The target is a YncE family protein from Streptomyces, possibly a single domain of it.

Target sequence: MTPDGRRLYVTDQLGTVSVVDTATGKVTGGPIPVGWHPKDVAVSPDGRRAYVTGEGSDSLSVIDTSTNKVTDTIYVHQPTRIALTPDGRHAWITQFWGGLVWVIDF

Starting binder, a nanobody numbered sequentially along its chain: QVQLVESGGGSAQPGGSLRLSCAVSGSDFIVDYAGWFRQAPGKQRELVARIIRYDDSINYADSVKGRFTISRDNGWNTVYLQSNSLKPEDSAVYYCNVFALIIGLPEIRNYWGQGTQVTVSS

A model of the two together, with the target as the first chain:
Amino acid sequence: MTPDGRRLYVTDQLGTVSVVDTATGKVTGGPIPVGWHPKDVAVSPDGRRAYVTGEGSDSLSVIDTSTNKVTDTIYVHQPTRIALTPDGRHAWITQFWGGLVWVIDF
Amino acid sequence: QVQLVESGGGSAQPGGSLRLSCAVSGSDFIVDYAGWFRQAPGKQRELVARIIRYDDSINYADSVKGRFTISRDNGWNTVYLQSNSLKPEDSAVYYCNVFALIIGLPEIRNYWGQGTQVTVSS
Repeated sequence: MTPDGRRLYVTDQLGTVSVVDTATGKVTGGPIPVGWHPKDVAVSPDGRRAYVTGEGSDSLSVIDTSTNKVTDTIYVHQPTRIALTPDGRHAWITQFWGGLVWVIDF
Repeated sequence: QVQLVESGGGSAQPGGSLRLSCAVSGSDFIVDYAGWFRQAPGKQRELVARIIRYDDSINYADSVKGRFTISRDNGWNTVYLQSNSLKPEDSAVYYCNVFALIIGLPEIRNYWGQGTQVTVSS
């Protein structure tokens, strides 16, 4: 969900993200192509970026929230959950297998 | 800690070549994958090439396919970008980006170099 509470980025199992207006409950954006089997979405504290973990494609997709387009795809092995630091400069990402955590400096 | 130092940038004529190098140094580490990114003034940073340790699979941006070649040494202590048939549109600061595990730590982190300027005359 964006910081202003107005938009929700929602994953589906077929590798897209939809944007939902929280006031109306209607889809207002997407489908945005991302990696396969997306597992989690995090929105940056400033609301300018959304990050989508694609477990099935070993990817982290970076979405520009002003255009709803993927602007970068970062390799992360079997990513599941993602959390951003409060300043939005780092992401901590869990891996499906094993005890490793990926830490990304944007 | 892992540190990256890019070299090999500079000026080239259209159609020329440059070989960029990224030296990876630090404590006992294992590189998981490495890549080159570039950023021209007023543009977003974009992927140029990426190579993955697991299977040596390589991805290139469409704009550089057939002209640029990413490679690495056997120990992953140096990552290269052979940049051939250079165009003015290739002018940018080129950054090395490496994901590495430091042995004994439960984290994989990415590291960025400071960048090396490539300028192709028009």

Every structure and binding effect described here is a computed prediction, not a measurement.

## I108→V and R109→Y

The first mutant altered two CDR3 residues. I108 had lain against target L100 and W102 and made backbone hydrogen bonds with V101 and V103, while R109 rested on V103. It would seem that the pair lowered predicted affinity. No reliable pose emerged, so there were no contacts to explain why.

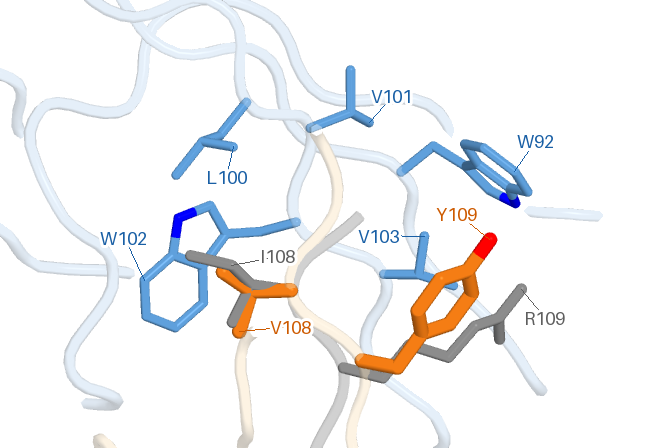
I108→V and R109→Y near target W92 and L100–V103, with old side chains gray, new ones orange and the target blue. Each close-up shows one of several predicted models, with close polar atoms joined by dashes; a bond that most other predictions lack is treated as absent in the text.

## I108→V and N110→R

The same valine was paired with a replacement of N110, which had hydrogen-bonded to the target backbone at V103 and D105 and touched I104 and D105. In summary, this was a predicted improvement, and it became the running best. V108 preserved the isoleucine's contacts, while R110 kept only the bond to D105. Binder Y54 gained target H77, and binder Y33 lost W102 and its bond to Y75. A positive charge near D105 plausibly helped, though neither replacement was tested alone.

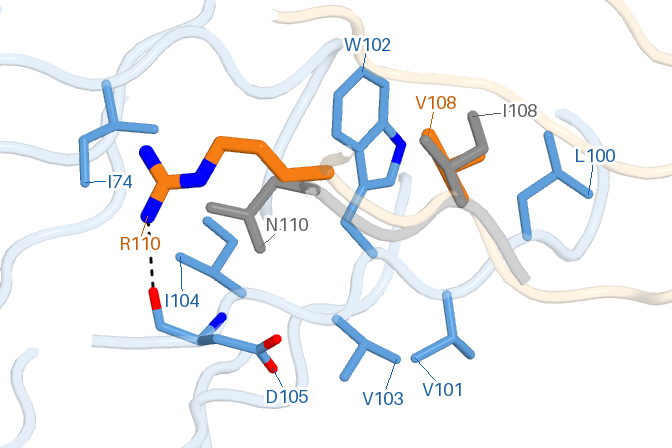
I108→V and N110→R beside target L100–D105.

## F99→W and P106→L

In CDR3, F99 had sat against target I74, W102 and I104, and P106 had made a backbone hydrogen bond with V101. These replacements greatly weakened predicted binding. The complex could not be modelled reliably; tryptophan may have crowded the site, but the leucine could also have been responsible.

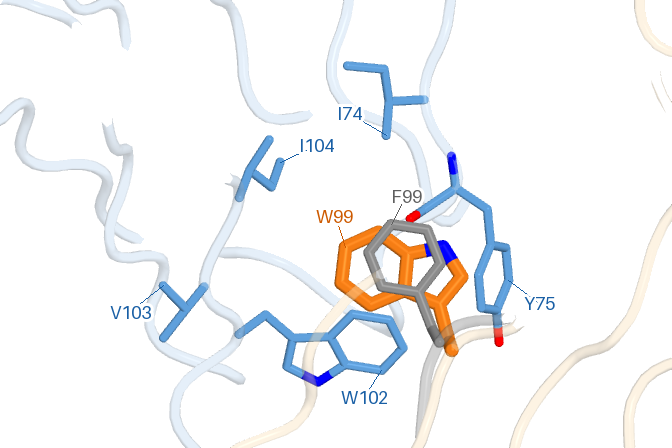
F99→W among target I74, Y75, W102 and I104.

## Y54→S and P106→E

Y54, in CDR2, had leaned on target H77, and P106 had bonded to V101. The two replacements seemed to leave predicted affinity about where it was, and neither was kept. Serine made no lasting contact, while glutamate retained the backbone bond. Proline thus appeared dispensable, and the H77 contact perhaps minor.

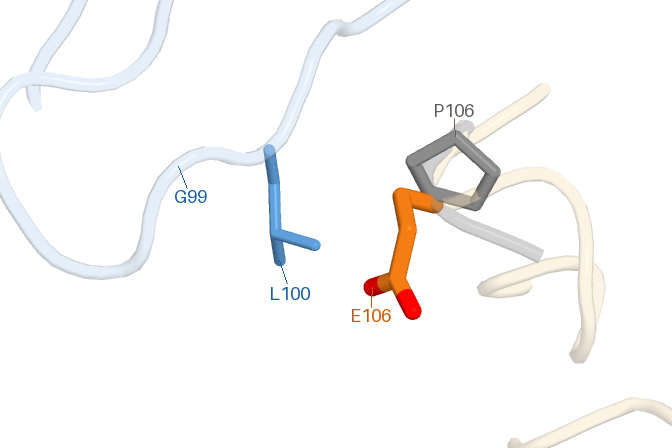
P106→E beside target G99 and L100.

## P106→R and R109→Y

P106 had offered only its backbone bond to target V101, and R109 had rested on V103. The net result was a predicted improvement, and both replacements entered the running best. R106 kept that bond, lay along L100 and added a hydrogen bond to the G98 backbone; Y109 stayed on V103. Arginine's long, hydrogen-donating side chain probably suited this spot, although tyrosine may have shared the credit.

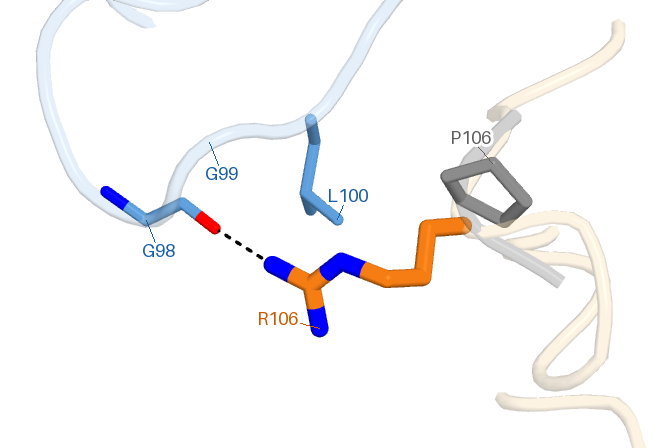
P106→R beside target G98, G99 and L100.

## E107→L and R110→Q

In CDR3, E107 had touched target W92, and R110 by now made a salt bridge with D105 as well as bonding to its backbone. Replacing both weakened modelled binding sharply. L107 touched W92 and V101, while Q110 held the backbone bond without the salt bridge. The missing charge was a likely cause, with leucine's part unresolved.

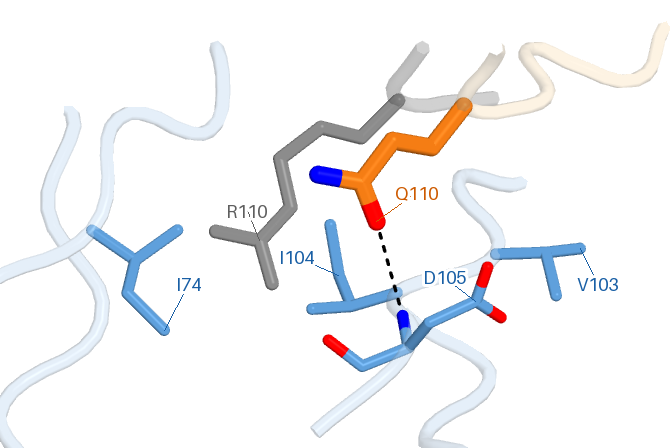
R110→Q near target V103, I104 and D105.

## R110→M

This mutant changed only R110, the partner of target D105. It would seem that methionine left predicted affinity far lower. It still lay against D105 but made neither the salt bridge nor the hydrogen bond. Because methionine offers length without charge, the result suggested that arginine's charged tip was what mattered.

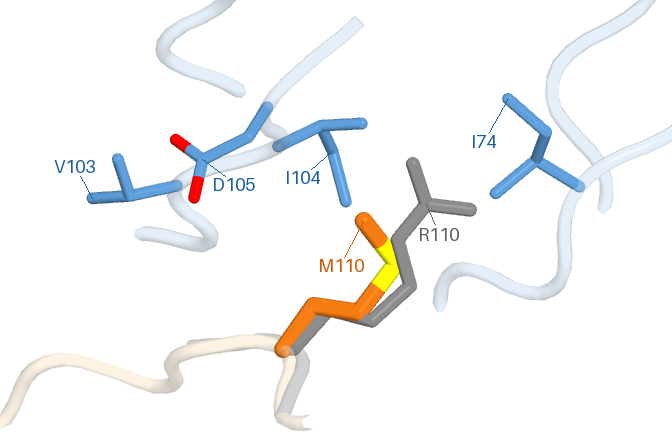
R110→M near target V103, I104 and D105.

## R106→Y and R110→H

Binder R106 had engaged target G98, L100 and V101, and R110 had paired with D105. Overall, replacing them was a large predicted setback. No dependable pose was found. Histidine, shorter and mostly neutral, was probably a poor partner for D105, and tyrosine's effect could not be separated.

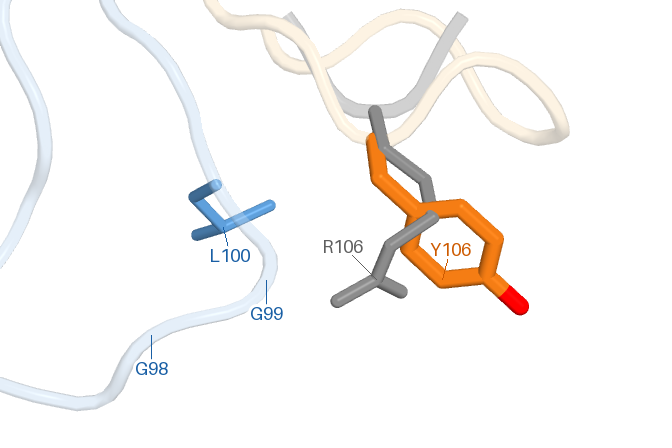
R106→Y beside target G98, G99 and L100.

## E107→I

Binder E107 had touched only target W92. Isoleucine here strengthened predicted binding and joined the running best. It kept W92 and added V103. A branched hydrocarbon presumably suited these two nonpolar side chains better than a carboxylate did, and this time the gain belonged to one replacement.

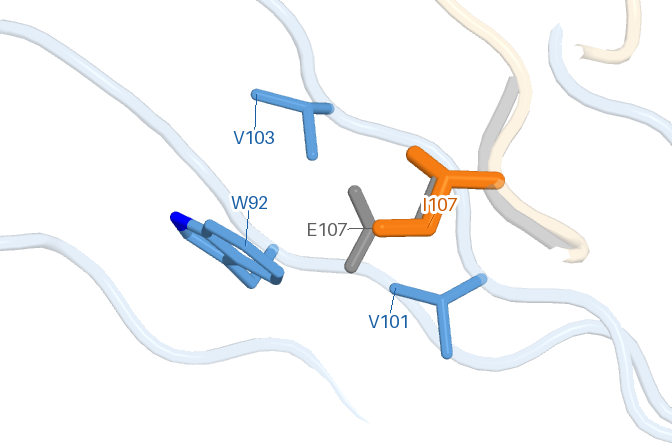
E107→I among target W92, V101 and V103.

## F99→L and R110→Q

Binder F99 now lay against target Y75, W102 and I104, and R110 still held D105. The double replacement appeared to lower computed affinity a great deal. L99 lost Y75, and Q110 only grazed V103 and D105, although binder I107 picked up V101. Losing the salt bridge might have been enough, so the cost of the smaller residue at 99 remained uncertain.

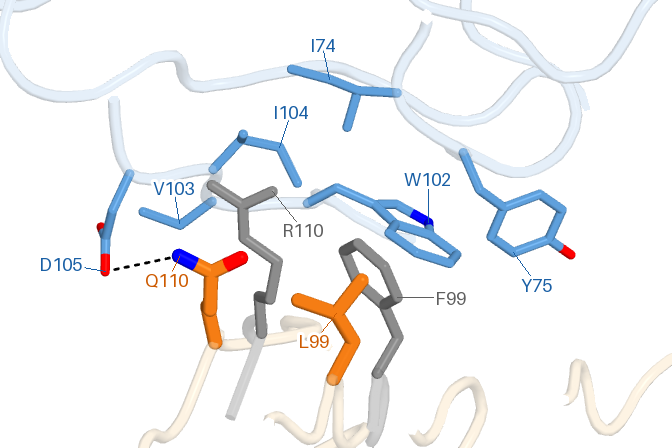
F99→L and R110→Q near target Y75, W102, I104 and D105.

## I52→F and Y54→R

In CDR2, I52 had rested on target Y75 and Y54 on H77. The verdict on this pair was a predicted setback. Both new residues kept those partners, but binder R106 lost its bond to G98, while R110 gained contact with I104. The CDR2 changes may have nudged the whole binder and disturbed CDR3.

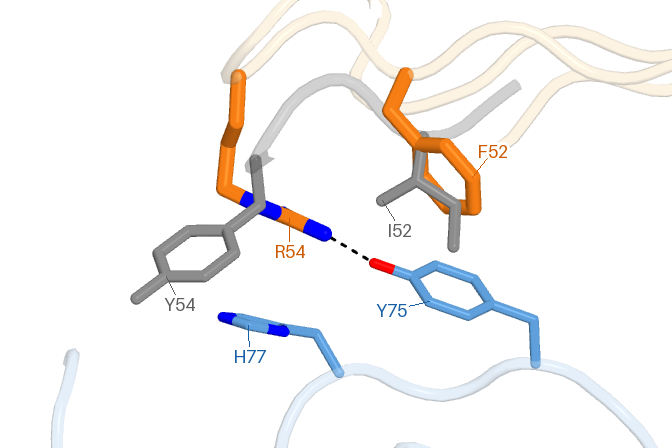
I52→F and Y54→R beside target Y75 and H77.

## Y33→I and Y54→L

Y33, in CDR1, had contacted target Y75, and Y54 had contacted H77. Exchanging both rings for aliphatic side chains weakened predicted binding. L54 scarcely reached H77, yet I33 touched Y75 and W102, and binder R50 and I107 gained Y75 and V101, respectively. The contacts gave no clear explanation, especially as an earlier mutant had lost H77 without evident cost.

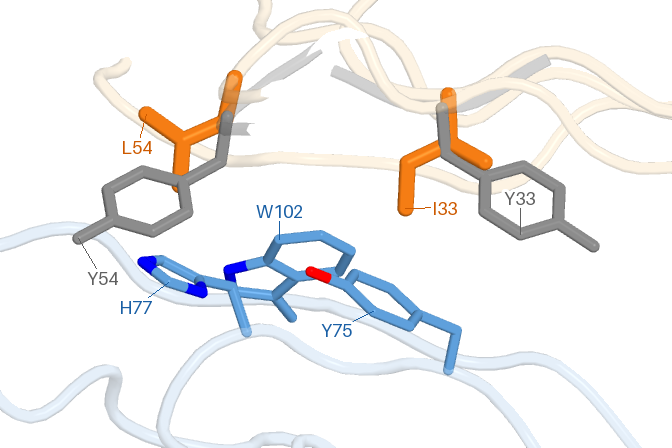
Y33→I and Y54→L near target Y75, H77 and W102.

## I52→Y and I107→L

Binder I52 had lain on target Y75, and I107 on W92 and V103. It would seem that this mutant had much lower predicted affinity. Y52 stayed on Y75 and binder D32 gained W102, while L107 kept W92 but traded V103 for V101. Leucine's different branching may have fitted less well, or the ring at 52 may have been too bulky.

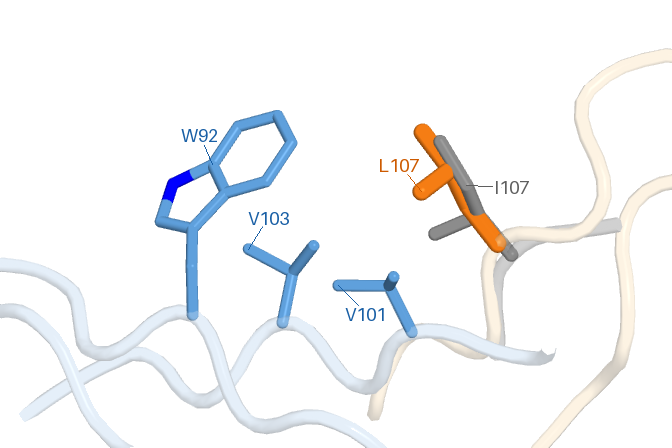
I107→L among target W92, V101 and V103.

## I52→F and Y109→L

Binder I52 had touched target Y75, and Y109 had covered V103. Taken together, the replacements were a large predicted setback. Both partners were retained and binder D32 again reached W102, so the contacts did not explain the drop. Every mutant with a ring at 52 had fared worse, hinting at limited room, though each carried a second replacement.

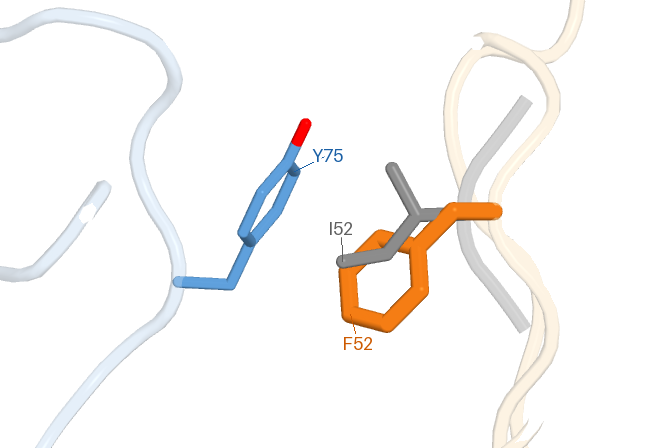
I52→F beside target Y75.

## F99→Q and R110→N

Binder F99 had nestled among target Y75, W102 and I104, and R110 had paired with D105. The two amides severely weakened modelled binding. No trustworthy pose remained. Putting a polar group into a nonpolar patch while removing the charge facing D105 was a plausible cause.

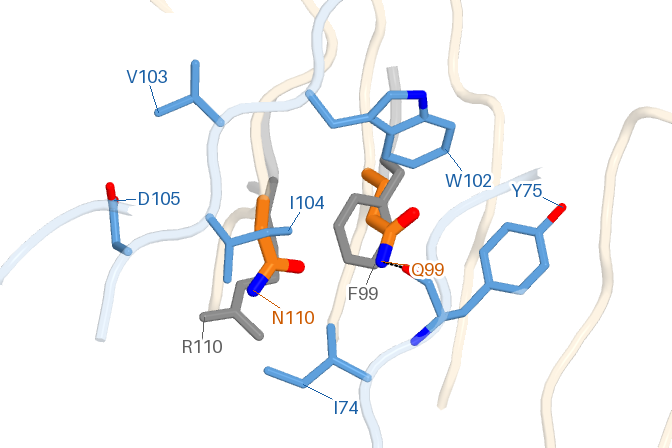
F99→Q and R110→N near target Y75, W102, I104 and D105.

## I52→P and R110→L

Binder I52 had rested on target Y75, and R110 had held D105. These replacements seemed to leave predicted affinity far lower. Again, no pose could be assigned with confidence. Leucine could not form the salt bridge, and proline may also have distorted the CDR2 backbone.

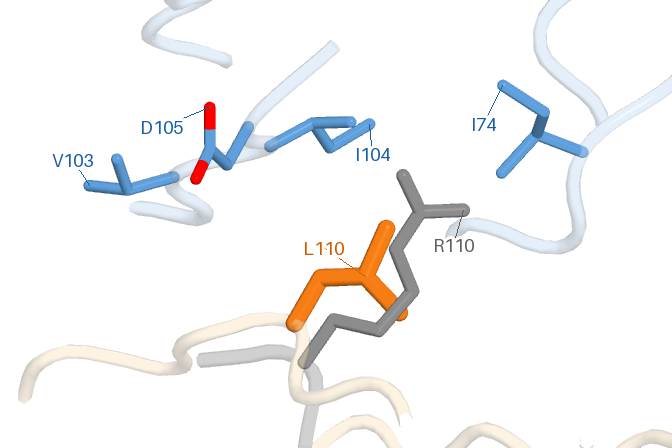
R110→L near target V103, I104 and D105.

## What the target wants

The best design overall carried P106→R, E107→I, I108→V, R109→Y and N110→R. It was predicted to bind far better than the starting nanobody, with moderate confidence in the modelled interface.

Final sequence: QVQLVESGGGSAQPGGSLRLSCAVSGSDFIVDYAGWFRQAPGKQRELVARIIRYDDSINYADSVKGRFTISRDNGWNTVYLQSNSLKPEDSAVYYCNVFALIIGLRIVYRYWGQGTQVTVSS

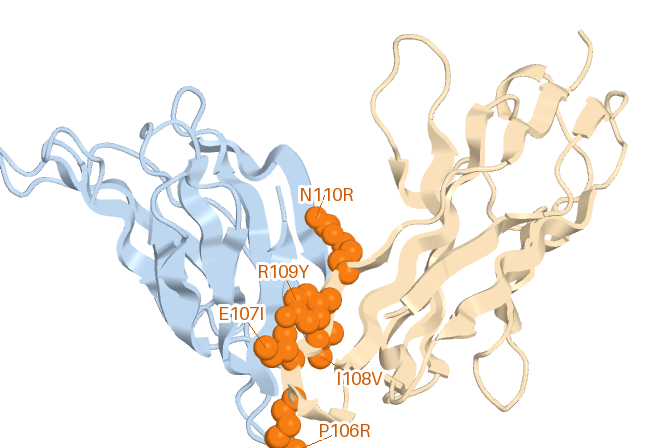
The final complex, with the target pale blue, the binder pale orange and the replaced side chains as orange spheres.

The predictions favored a CDR3 running alongside the target's strand, with binder 106 and 108 making backbone hydrogen bonds to V101 and V103. The best-supported side chains were arginine at 110, pairing with target D105, and isoleucine at 107, against W92 and V103. Less certainly, they favored arginine at 106 for G98 and L100, valine at 108 on W102, and tyrosine at 109 on V103. Around target Y75, they favored keeping binder Y33, I52 and F99, the last also covering W102 and I104, while Y54 on H77 seemed less important.

Above all, the predictions argued against giving up the positive charge at 110. Rings or proline at 52, leucine at 107 and replacements of F99 also looked unfavorable, though each was tried only alongside another change.